# Reading a minibinder's interface with a DUF1579 protein

The starting design is a 90-residue minibinder with four helices, set against a DUF1579 domain-containing protein from Actinomycetes. Every structure and binding effect here is computed rather than measured.

Target: MTRSLNPRLSRLDVLVGAWEVTASSKGRTLSTAPCTFQWYGDGGLLVQRTDPQTYLVPEWVGAAPSWFDAVIGLDDHSDELTMLYTDSRGVCRTYRMSLDGDRWTLSSRPGPDFHQRFVGTVSDDGTEIDGRWEASEDGQAWSTDFDVTYRRLPG

Starting design: MAKLPKKARKFLKKIMKKYDKMFDDGIAPKSHFANPRAAARNLIKHNPDELSDLSEKEKEELVEALVEELEKFKEKLKKAYRKRREEEEQ

Co-folded model of the target and the binder:
């Protein structure tokens, strides 16, 4: 199942495949979408792509991105695992990434008044990732923005 | 004074009422509103039929009006996050 030729990226193989990504908040499911992670460029980059989201609350239509994509790689100059993110709104966000053991994290670069981080836990059998996005105005005090669950799909 | 067409004003009011409900229900993530211009353009893109009578110039004017309201909404979210943080520090 691994398709990366770079052994420094082999720990990301747990992400490879098809998933259902679900956003939720305060016990409510807000949206769901299929997504994939696949190796690109002989394993130099891991690419996340989503299909259009299904919205379970009407208020999220037009507010939430209808799709989001990312490219993950080990930055040759900095030796940092990095994610470059975009979505249907045309935003561009860069995150520092780690995946150590079962813990997957994403952290935004410093900015003036909007900081994000993601913390996710990969289940023992690699079929679920339970995570949350957090936001901060100052990079020091954090609160939950919304929860995200990945559930691996067959095939 | 340049004013938005009635359809554009009605759309703007509908959207902001919808977003106020999202805020009241606690399901308005900061990450969705961190870039008001991107949010405004996304709204136009996702409502082509409702806005079909608007010229491109009128759509750009609507984008600017949405940006103004979404900047206020973004500040409303920031204040709510500050208040939640202060309560957690008690």
């Amino acid at each position: 199942m691994t398709r990366s030729l770079n052994p420094r990226l082999s720990r990301l193989d747990v992400l490879v495949g098809a998933w259902e990504v679900t956003a939720s908040s305060k016990g409510r499911t807000l949206s769901t979408a299929p997504c994939t992670f696949q190796w690109y460029g002989d394993g130099g980059l891991l690419v996340q792509r989503t299909d259009p989201q299904t919205y379970l609350v009407p208020e999220w239509v037009g507010a939430a991105p209808s799709w989001f994509d990312a490219v993950i790689g080990l930055d040759d100059h900095s030796d940092e695992l990095t994610m470059l993110y975009t979505d249907s709104r045309g935003v561009c966000r860069t995150y520092r990434m780690s995946l150590d053991g079962d813990r997957w994290t994403l952290s935004s670069r410093p900015g003036p008044d909007f900081h994000q981080r993601f913390v996710g836990t990969v289940s023992d059998d690699g079929t679920e990732i339970d995570g949350r996005w957090e936001a901060s105005e100052d990079g020091q005090a954090w609160s939950t923005d919304f929860d995200v669950t990945y559930r691996r799909l067959p095939g | 004074m340049a004013k938005l067409p009635k359809k554009a004003r009605k759309f703007l009011k509908k959207i902001m009422k919808k977003y106020d409900k999202m805020f009241d229900d606690g399901i308005a993530p900061k990450s969705h509103f961190a870039n008001p211009r991107a949010a405004a353009r996304n709204l136009i893109k996702h409502n082509p039929d409702e806005l079909s009578d608007l010229s491109e110039k009128e759509k750009e004017e609507l984008v600017e009006a949405l940006v103004e309201e979404l900047e206020k909404f973004k500040e409303k979210l920031k204040k709510a996050y500050r208040k939640r943080r202060e309560e957690e520090e008690q």

Helix 1 lies beside the target's Glu59 and Trp60. The following loop and helix 2 reach toward target Phe114, Asp145 and Phe146. Helix 3 meets target Gly62 and Arg89, while helix 4 runs past target Glu137 and Ser143.

Each variant is built on, and compared with, the best design so far: the parent. All substitutions are in the binder.

## Around the central loop and helix 2

Is Ala39→Thr a better binder, a worse one, or equivalent? Prediction: equivalent. On helix 3, alanine has no steady target contact, and threonine only grazes target Gly62 and Ala63. The parent stays.

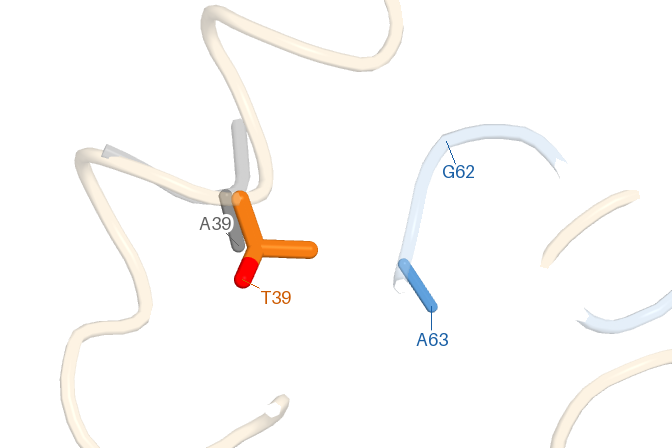
Ala39→Thr near target Gly62 and Ala63, with the old side chain gray, the new one orange and target residues blue. Dashes in these pictures mark polar contacts in a single prediction; the text goes by what most predictions agree on, which may be fewer bonds.

What is the effect of Pro29→Ser on binding? Prediction: positive. Proline rests against target Trp60 and Phe146. Serine keeps the Phe146 contact and hydrogen-bonds to target Asp145, while binder Ser31 gains hydrogen bonds to target Arg93 and Gln116. A small hydroxyl seems well suited to the nearby carboxylate. This becomes the parent.

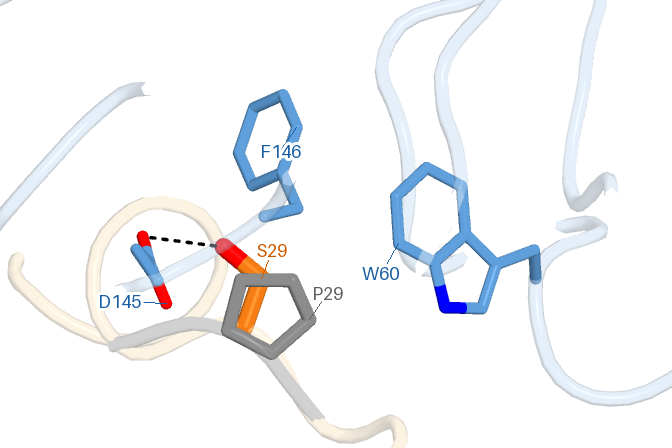
Pro29→Ser with target Trp60, Asp145 and Phe146.

What do Asp25→Arg and Ser29→Met do to affinity? Prediction: they leave it about unchanged. Position 25 swaps its salt bridge from target Arg28 to Glu59. Methionine gives up serine's hydrogen bond but lies against target Trp60, Asp145 and Phe146. The trades may cancel, and neither is kept.

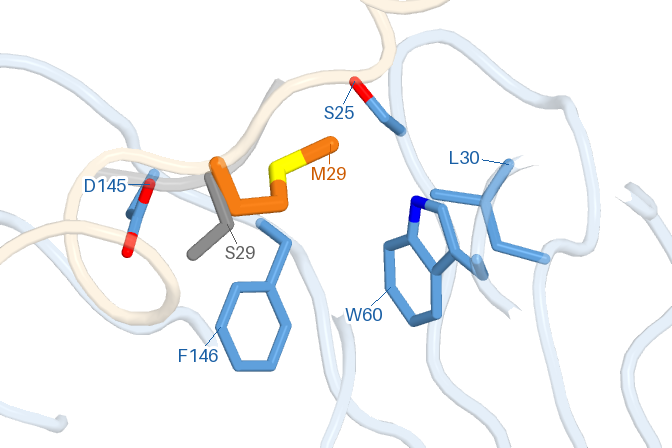
Ser29→Met with target Trp60, Asp145 and Phe146.

Do Lys30→Leu and His32→Phe make a better, worse or equivalent binder? Prediction: equivalent. Leucine exchanges contacts with target Ala135, Ser143 and Asp145 for packing against Phe114. Phenylalanine preserves histidine's contacts and adds target Pro65, but binder Ser31 loses hydrogen bonds. The parent stands.

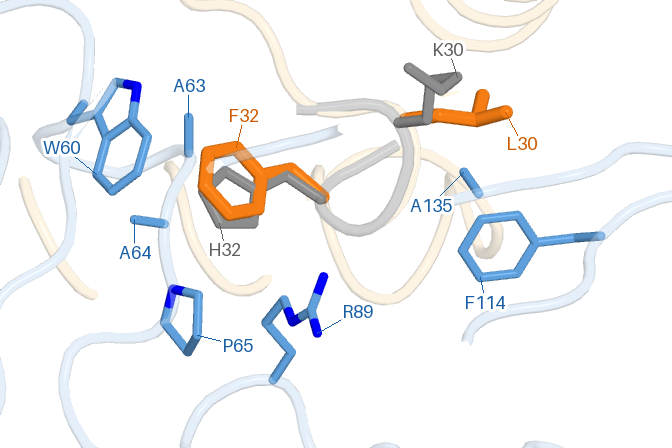
Lys30→Leu and His32→Phe with target Trp60, Pro65, Phe114 and Ala135.

How do Gly26→Leu and Ser31→Glu affect binding? Prediction: very negatively. In the parent, Gly26 brushes target Ser25 and Lys26, and Ser31 hydrogen-bonds to target Arg89, Arg93, Gln116 and Asp145. The variant cannot be placed reliably and is dropped. Lost loop flexibility or crowding could be responsible.

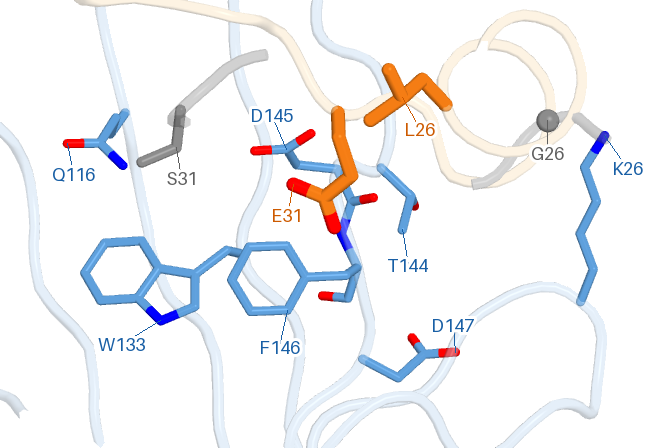
Gly26→Leu and Ser31→Glu laid onto the parent's pose, with target Lys26, Gln116 and Asp145.

What happens to affinity with Ile27→Thr and Ala34→Leu? Prediction: it falls sharply. Isoleucine sits against target Leu30 and Val57, and alanine against target Phe114. Threonine offers less nonpolar surface and leucine needs more room, but with no dependable model of this complex, either explanation is tentative.

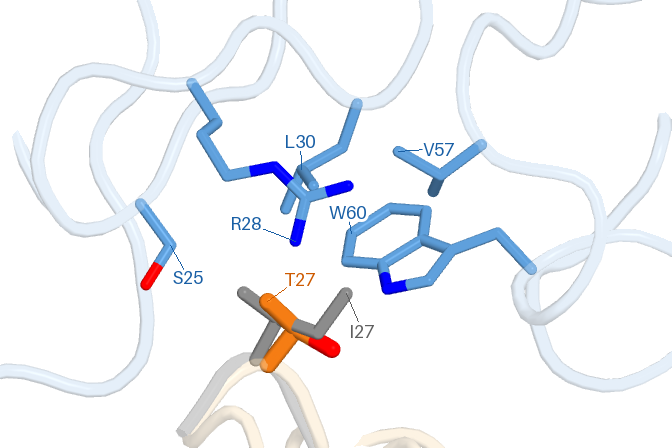
Ile27→Thr with target Leu30, Val57 and Trp60.

Is the binder better, worse or equivalent with Ser29→Tyr and Ser31→Glu? Prediction: worse. Tyrosine packs more broadly and trades the hydrogen bond to target Asp145 for one to Ser25. Glutamate forms salt bridges with target Arg89 and Arg93, but loses the Gln116 bond and approaches the like-charged Asp87. The new contacts apparently cannot replace what the serines provide.

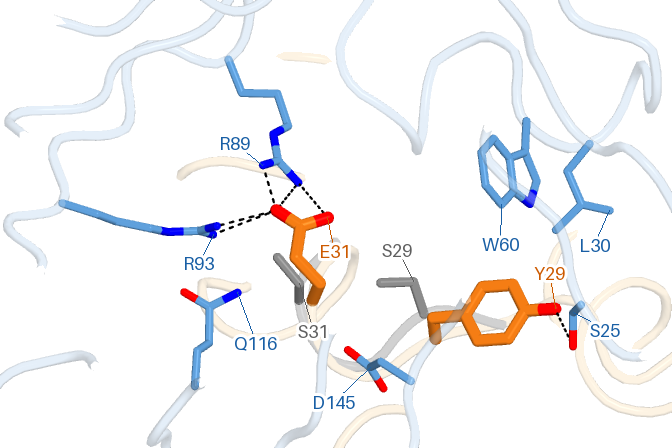
Ser29→Tyr and Ser31→Glu with target Ser25, Arg89, Arg93 and Asp145.

## The Trp60 face and its surroundings

What effect do Met22→His and Arg82→Lys have on binding? Prediction: strongly negative. The parent's methionine lies against target Glu59 and Ala63, and its arginine pairs with target Glu137. No trustworthy pose emerges for the variant. Since lysine preserves the charge, losing methionine is the likelier cause, though neither substitution is tested alone.

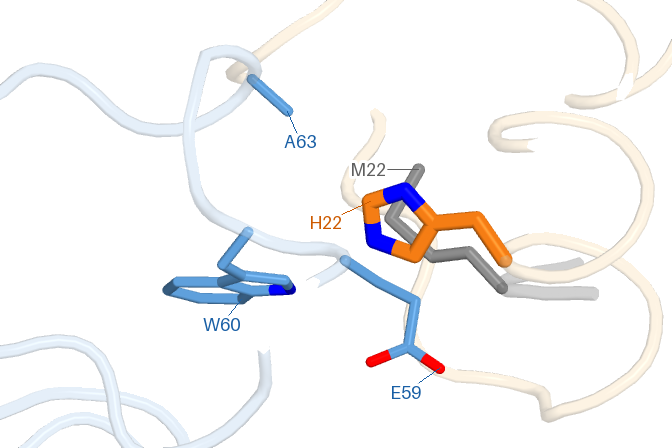
Met22→His with target Glu59, Trp60 and Ala63.

What do Ile27→Asp and His32→Gln do to affinity? Prediction: they lower it greatly. Aspartate gains a salt bridge with target Arg28 but loses the Val57 contact and the backbone hydrogen bond to Trp60. Glutamine retains histidine's partners. Placing a charge against nonpolar surface may be costly, as may removing the ring at 32.

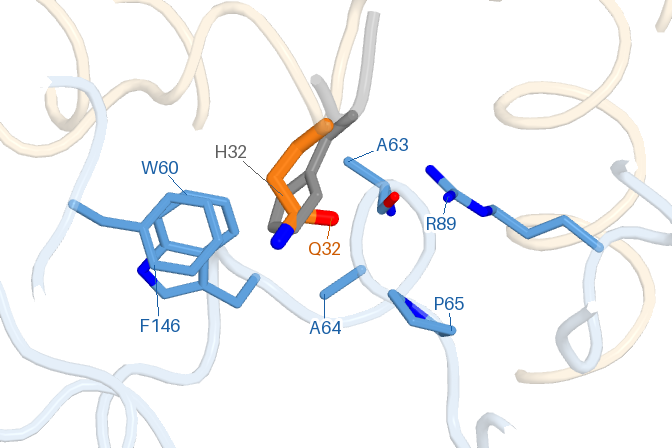
His32→Gln with target Trp60, Ala63, Ala64 and Arg89.

Do His32→Trp and Tyr81→Thr give a better, worse or equivalent binder? Prediction: equivalent. Tryptophan extends to target Pro65 and Phe146 but loses the backbone hydrogen bond to Arg89. Threonine hardly reaches target Ser143, where tyrosine rests. Gains and losses may balance, and the parent is unchanged.

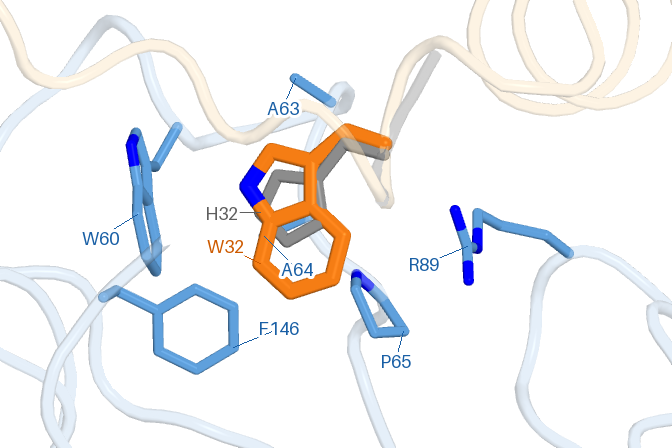
His32→Trp with target Trp60, Pro65, Arg89 and Phe146.

What is the effect of Ser31→His and Ala38→Ile on binding? Prediction: negative. Histidine keeps hydrogen bonds to target Gln116 and Asp145 and touches Trp133 and Phe146, but loses the bonds to Arg89 and Arg93. Isoleucine adds target Val91 to alanine's Arg89 contact. Extra packing seems a poor exchange for serine's polar network.

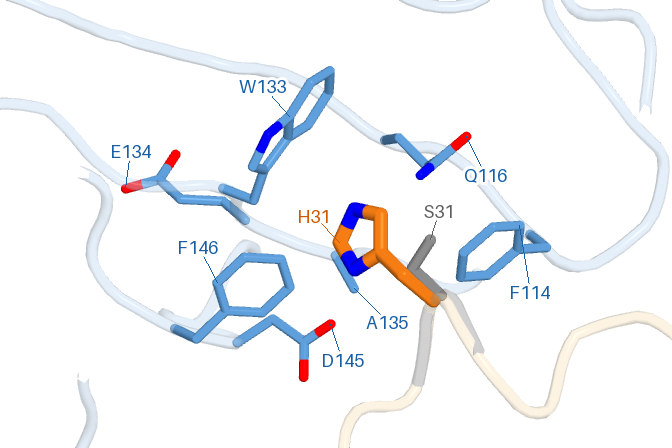
Ser31→His with target Gln116, Trp133, Asp145 and Phe146.

## The target's Gly62 loop and Phe114 patch

What happens to affinity with Ala28→Met and Leu43→His? Prediction: it stays about level. Either residue at 28 merely skims target Asp145. Histidine keeps leucine's contact with target Gly62, hydrogen-bonds to its backbone and reaches Ala63, which binder Tyr19 no longer touches. Neither substitution is kept.

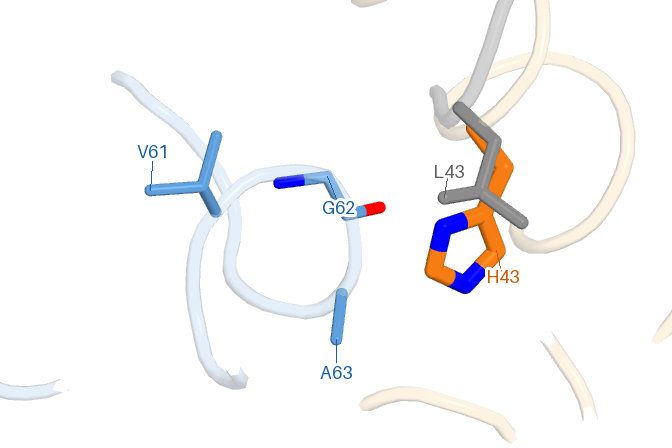
Leu43→His with target Val61, Gly62 and Ala63.

Is the binder better, worse or equivalent with Lys30→Leu and Leu43→Thr? Prediction: better. Binder Leu30 drops lysine's hydrogen bond to target Ser143 and gains Phe114, this time retaining Ala135 and the backbone bond to Asp145. The smaller Thr43 scarcely meets target Gly62, whose backbone now bonds to binder Tyr19. Because Lys30→Leu is neutral alongside His32→Phe, the accompanying substitution seems to matter. This pair carries forward.

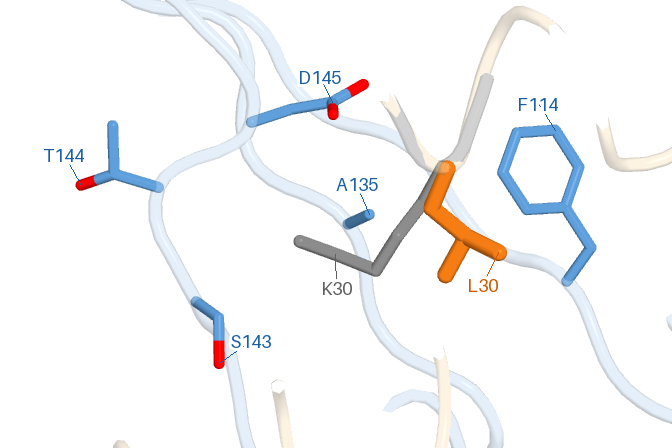
Lys30→Leu with target Phe114, Ala135, Ser143 and Asp145.

How do Leu30→His and Thr43→Asn affect binding? Prediction: very negatively. Histidine holds on to target Phe114 but loses Ala135. Asparagine bonds to the target's Gly62 backbone while binder Tyr19 loses its own bond there, and binder Phe33 and His46 lose packing contacts. Both patches may fit less snugly, and the parent stays.

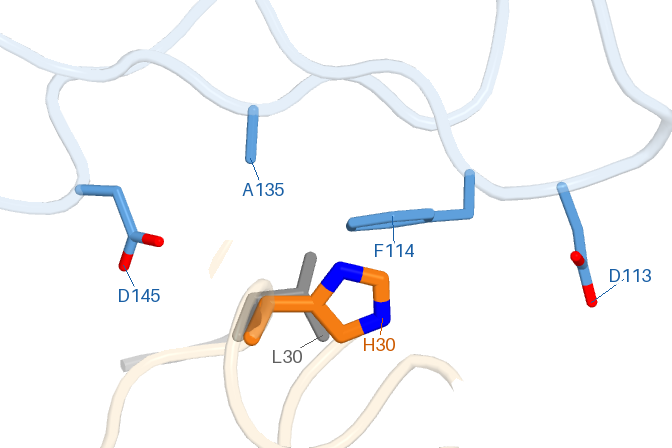
Leu30→His with target Phe114, Ala135 and Asp145.

What do His46→Glu and Asn47→His do to affinity? Prediction: they raise it. Glutamate stays against target Gly62 and trades the Val61 contact for a hydrogen bond to Ser66. His47 takes over target Val61, whereas asparagine has no steady partner. The pair appears to add a polar bond while preserving packing, and this becomes the parent.

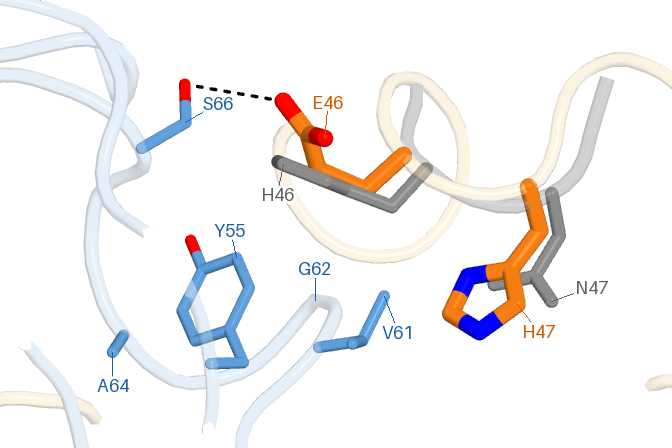
His46→Glu and Asn47→His with target Val61, Gly62 and Ser66.

## Helices 1 and 4

Do Phe23→Leu and Tyr81→Arg make a better, worse or equivalent binder? Prediction: better. Arginine replaces tyrosine's packing with a polar network: a salt bridge to target Asp145, and hydrogen bonds to the Ser143 side chain and the backbones of Ala135, Ser143 and Thr144. Neither residue at 23 steadily touches the target, so arginine is the likelier contributor, although leucine could act through the fold. Both are kept.

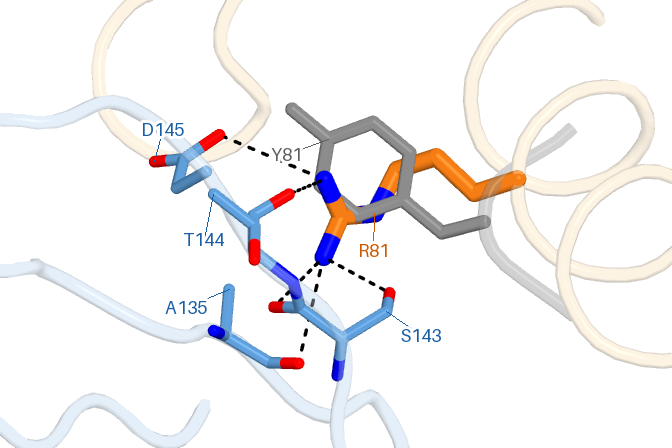
Tyr81→Arg with target Ala135, Ser143, Thr144 and Asp145.

What effect do Lys18→Met and Tyr19→His have on binding? Prediction: neutral. Hydrogen bonds to the target backbone at Pro58, Val61, Gly62 and Ala63 disappear. Methionine still touches target Glu59, and histidine has no stable contact. Binder Thr43 gains a bond to target Gly62, but the contacts do not fully explain the tolerance. The parent stands.

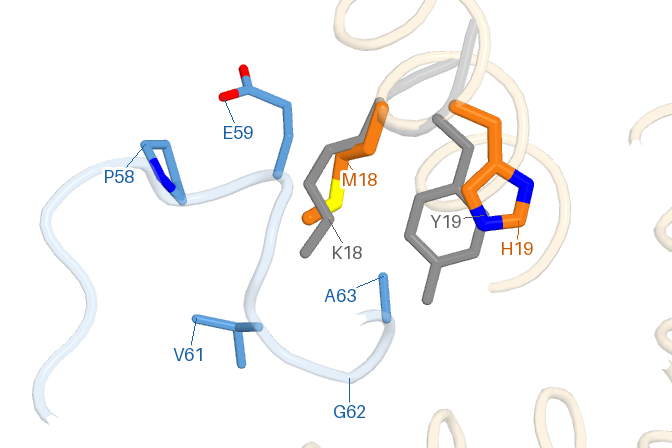
Lys18→Met and Tyr19→His with target Pro58, Glu59, Val61, Gly62 and Ala63.

What happens to affinity with Lys21→His and Met22→Arg? Prediction: it falls. Position 21 loses its salt bridge to target Glu59. Arginine keeps methionine's contacts with target Glu59 and Trp60 but not Ala63, and forms no replacement bridge. Either loss could matter, and the variant is set aside.

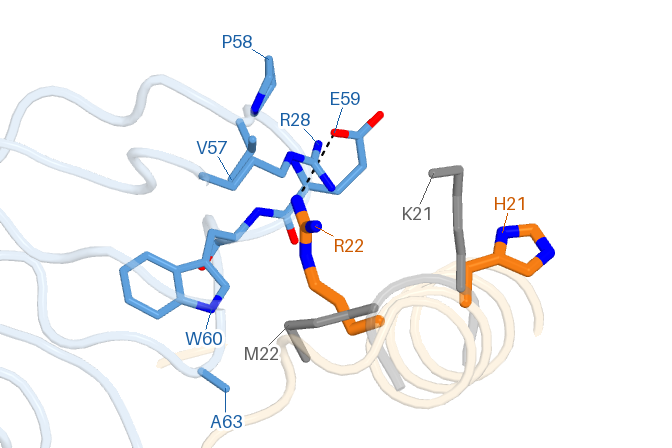
Lys21→His and Met22→Arg with target Glu59, Trp60 and Ala63.

## The whole interface

The best design carries Phe23→Leu, Pro29→Ser, Lys30→Leu, Leu43→Thr, His46→Glu, Asn47→His and Tyr81→Arg. It ranks far above the start, and its interface is predicted with confidence.

Final design: MAKLPKKARKFLKKIMKKYDKMLDDGIASLSHFANPRAAARNTIKEHPDELSDLSEKEKEELVEALVEELEKFKEKLKKARRKRREEEEQ

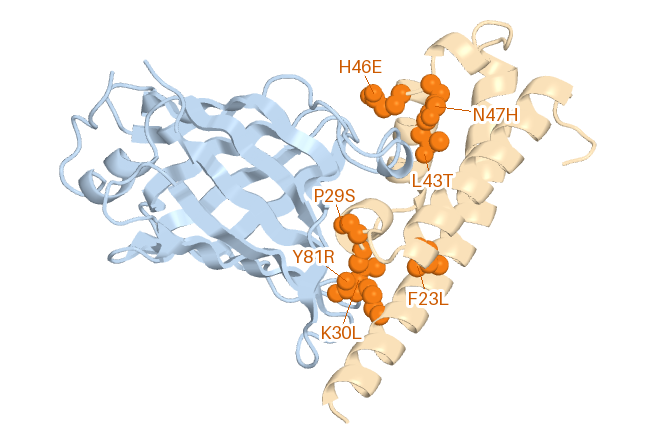
The final complex, with the target pale blue, the binder pale orange and side chains that differ from the start as orange spheres.

The predictions favor a compact polar center: Ser29 bonding to target Asp145, and Ser31 to target Arg93 and Gln116. Around it they favor nonpolar side chains, with Met22 by target Trp60, Ile27 on target Leu30, and the binder's own Leu30 on target Phe114 and Ala135. Position 32 appears to accept several aromatic rings.

Farther out, the preferred combination has a small Thr43, Glu46 reaching target Ser66, His47 covering target Val61, and positive charges at 21, 81 and 82 facing target Glu59, Asp145 and Glu137.

The predictions argue against larger residues at 31 and polar or charged replacements at 22 and 27, as well as His30 paired with Asn43. Of the retained substitutions, only Pro29→Ser is tested alone, so most of these preferences are inferences from pairs.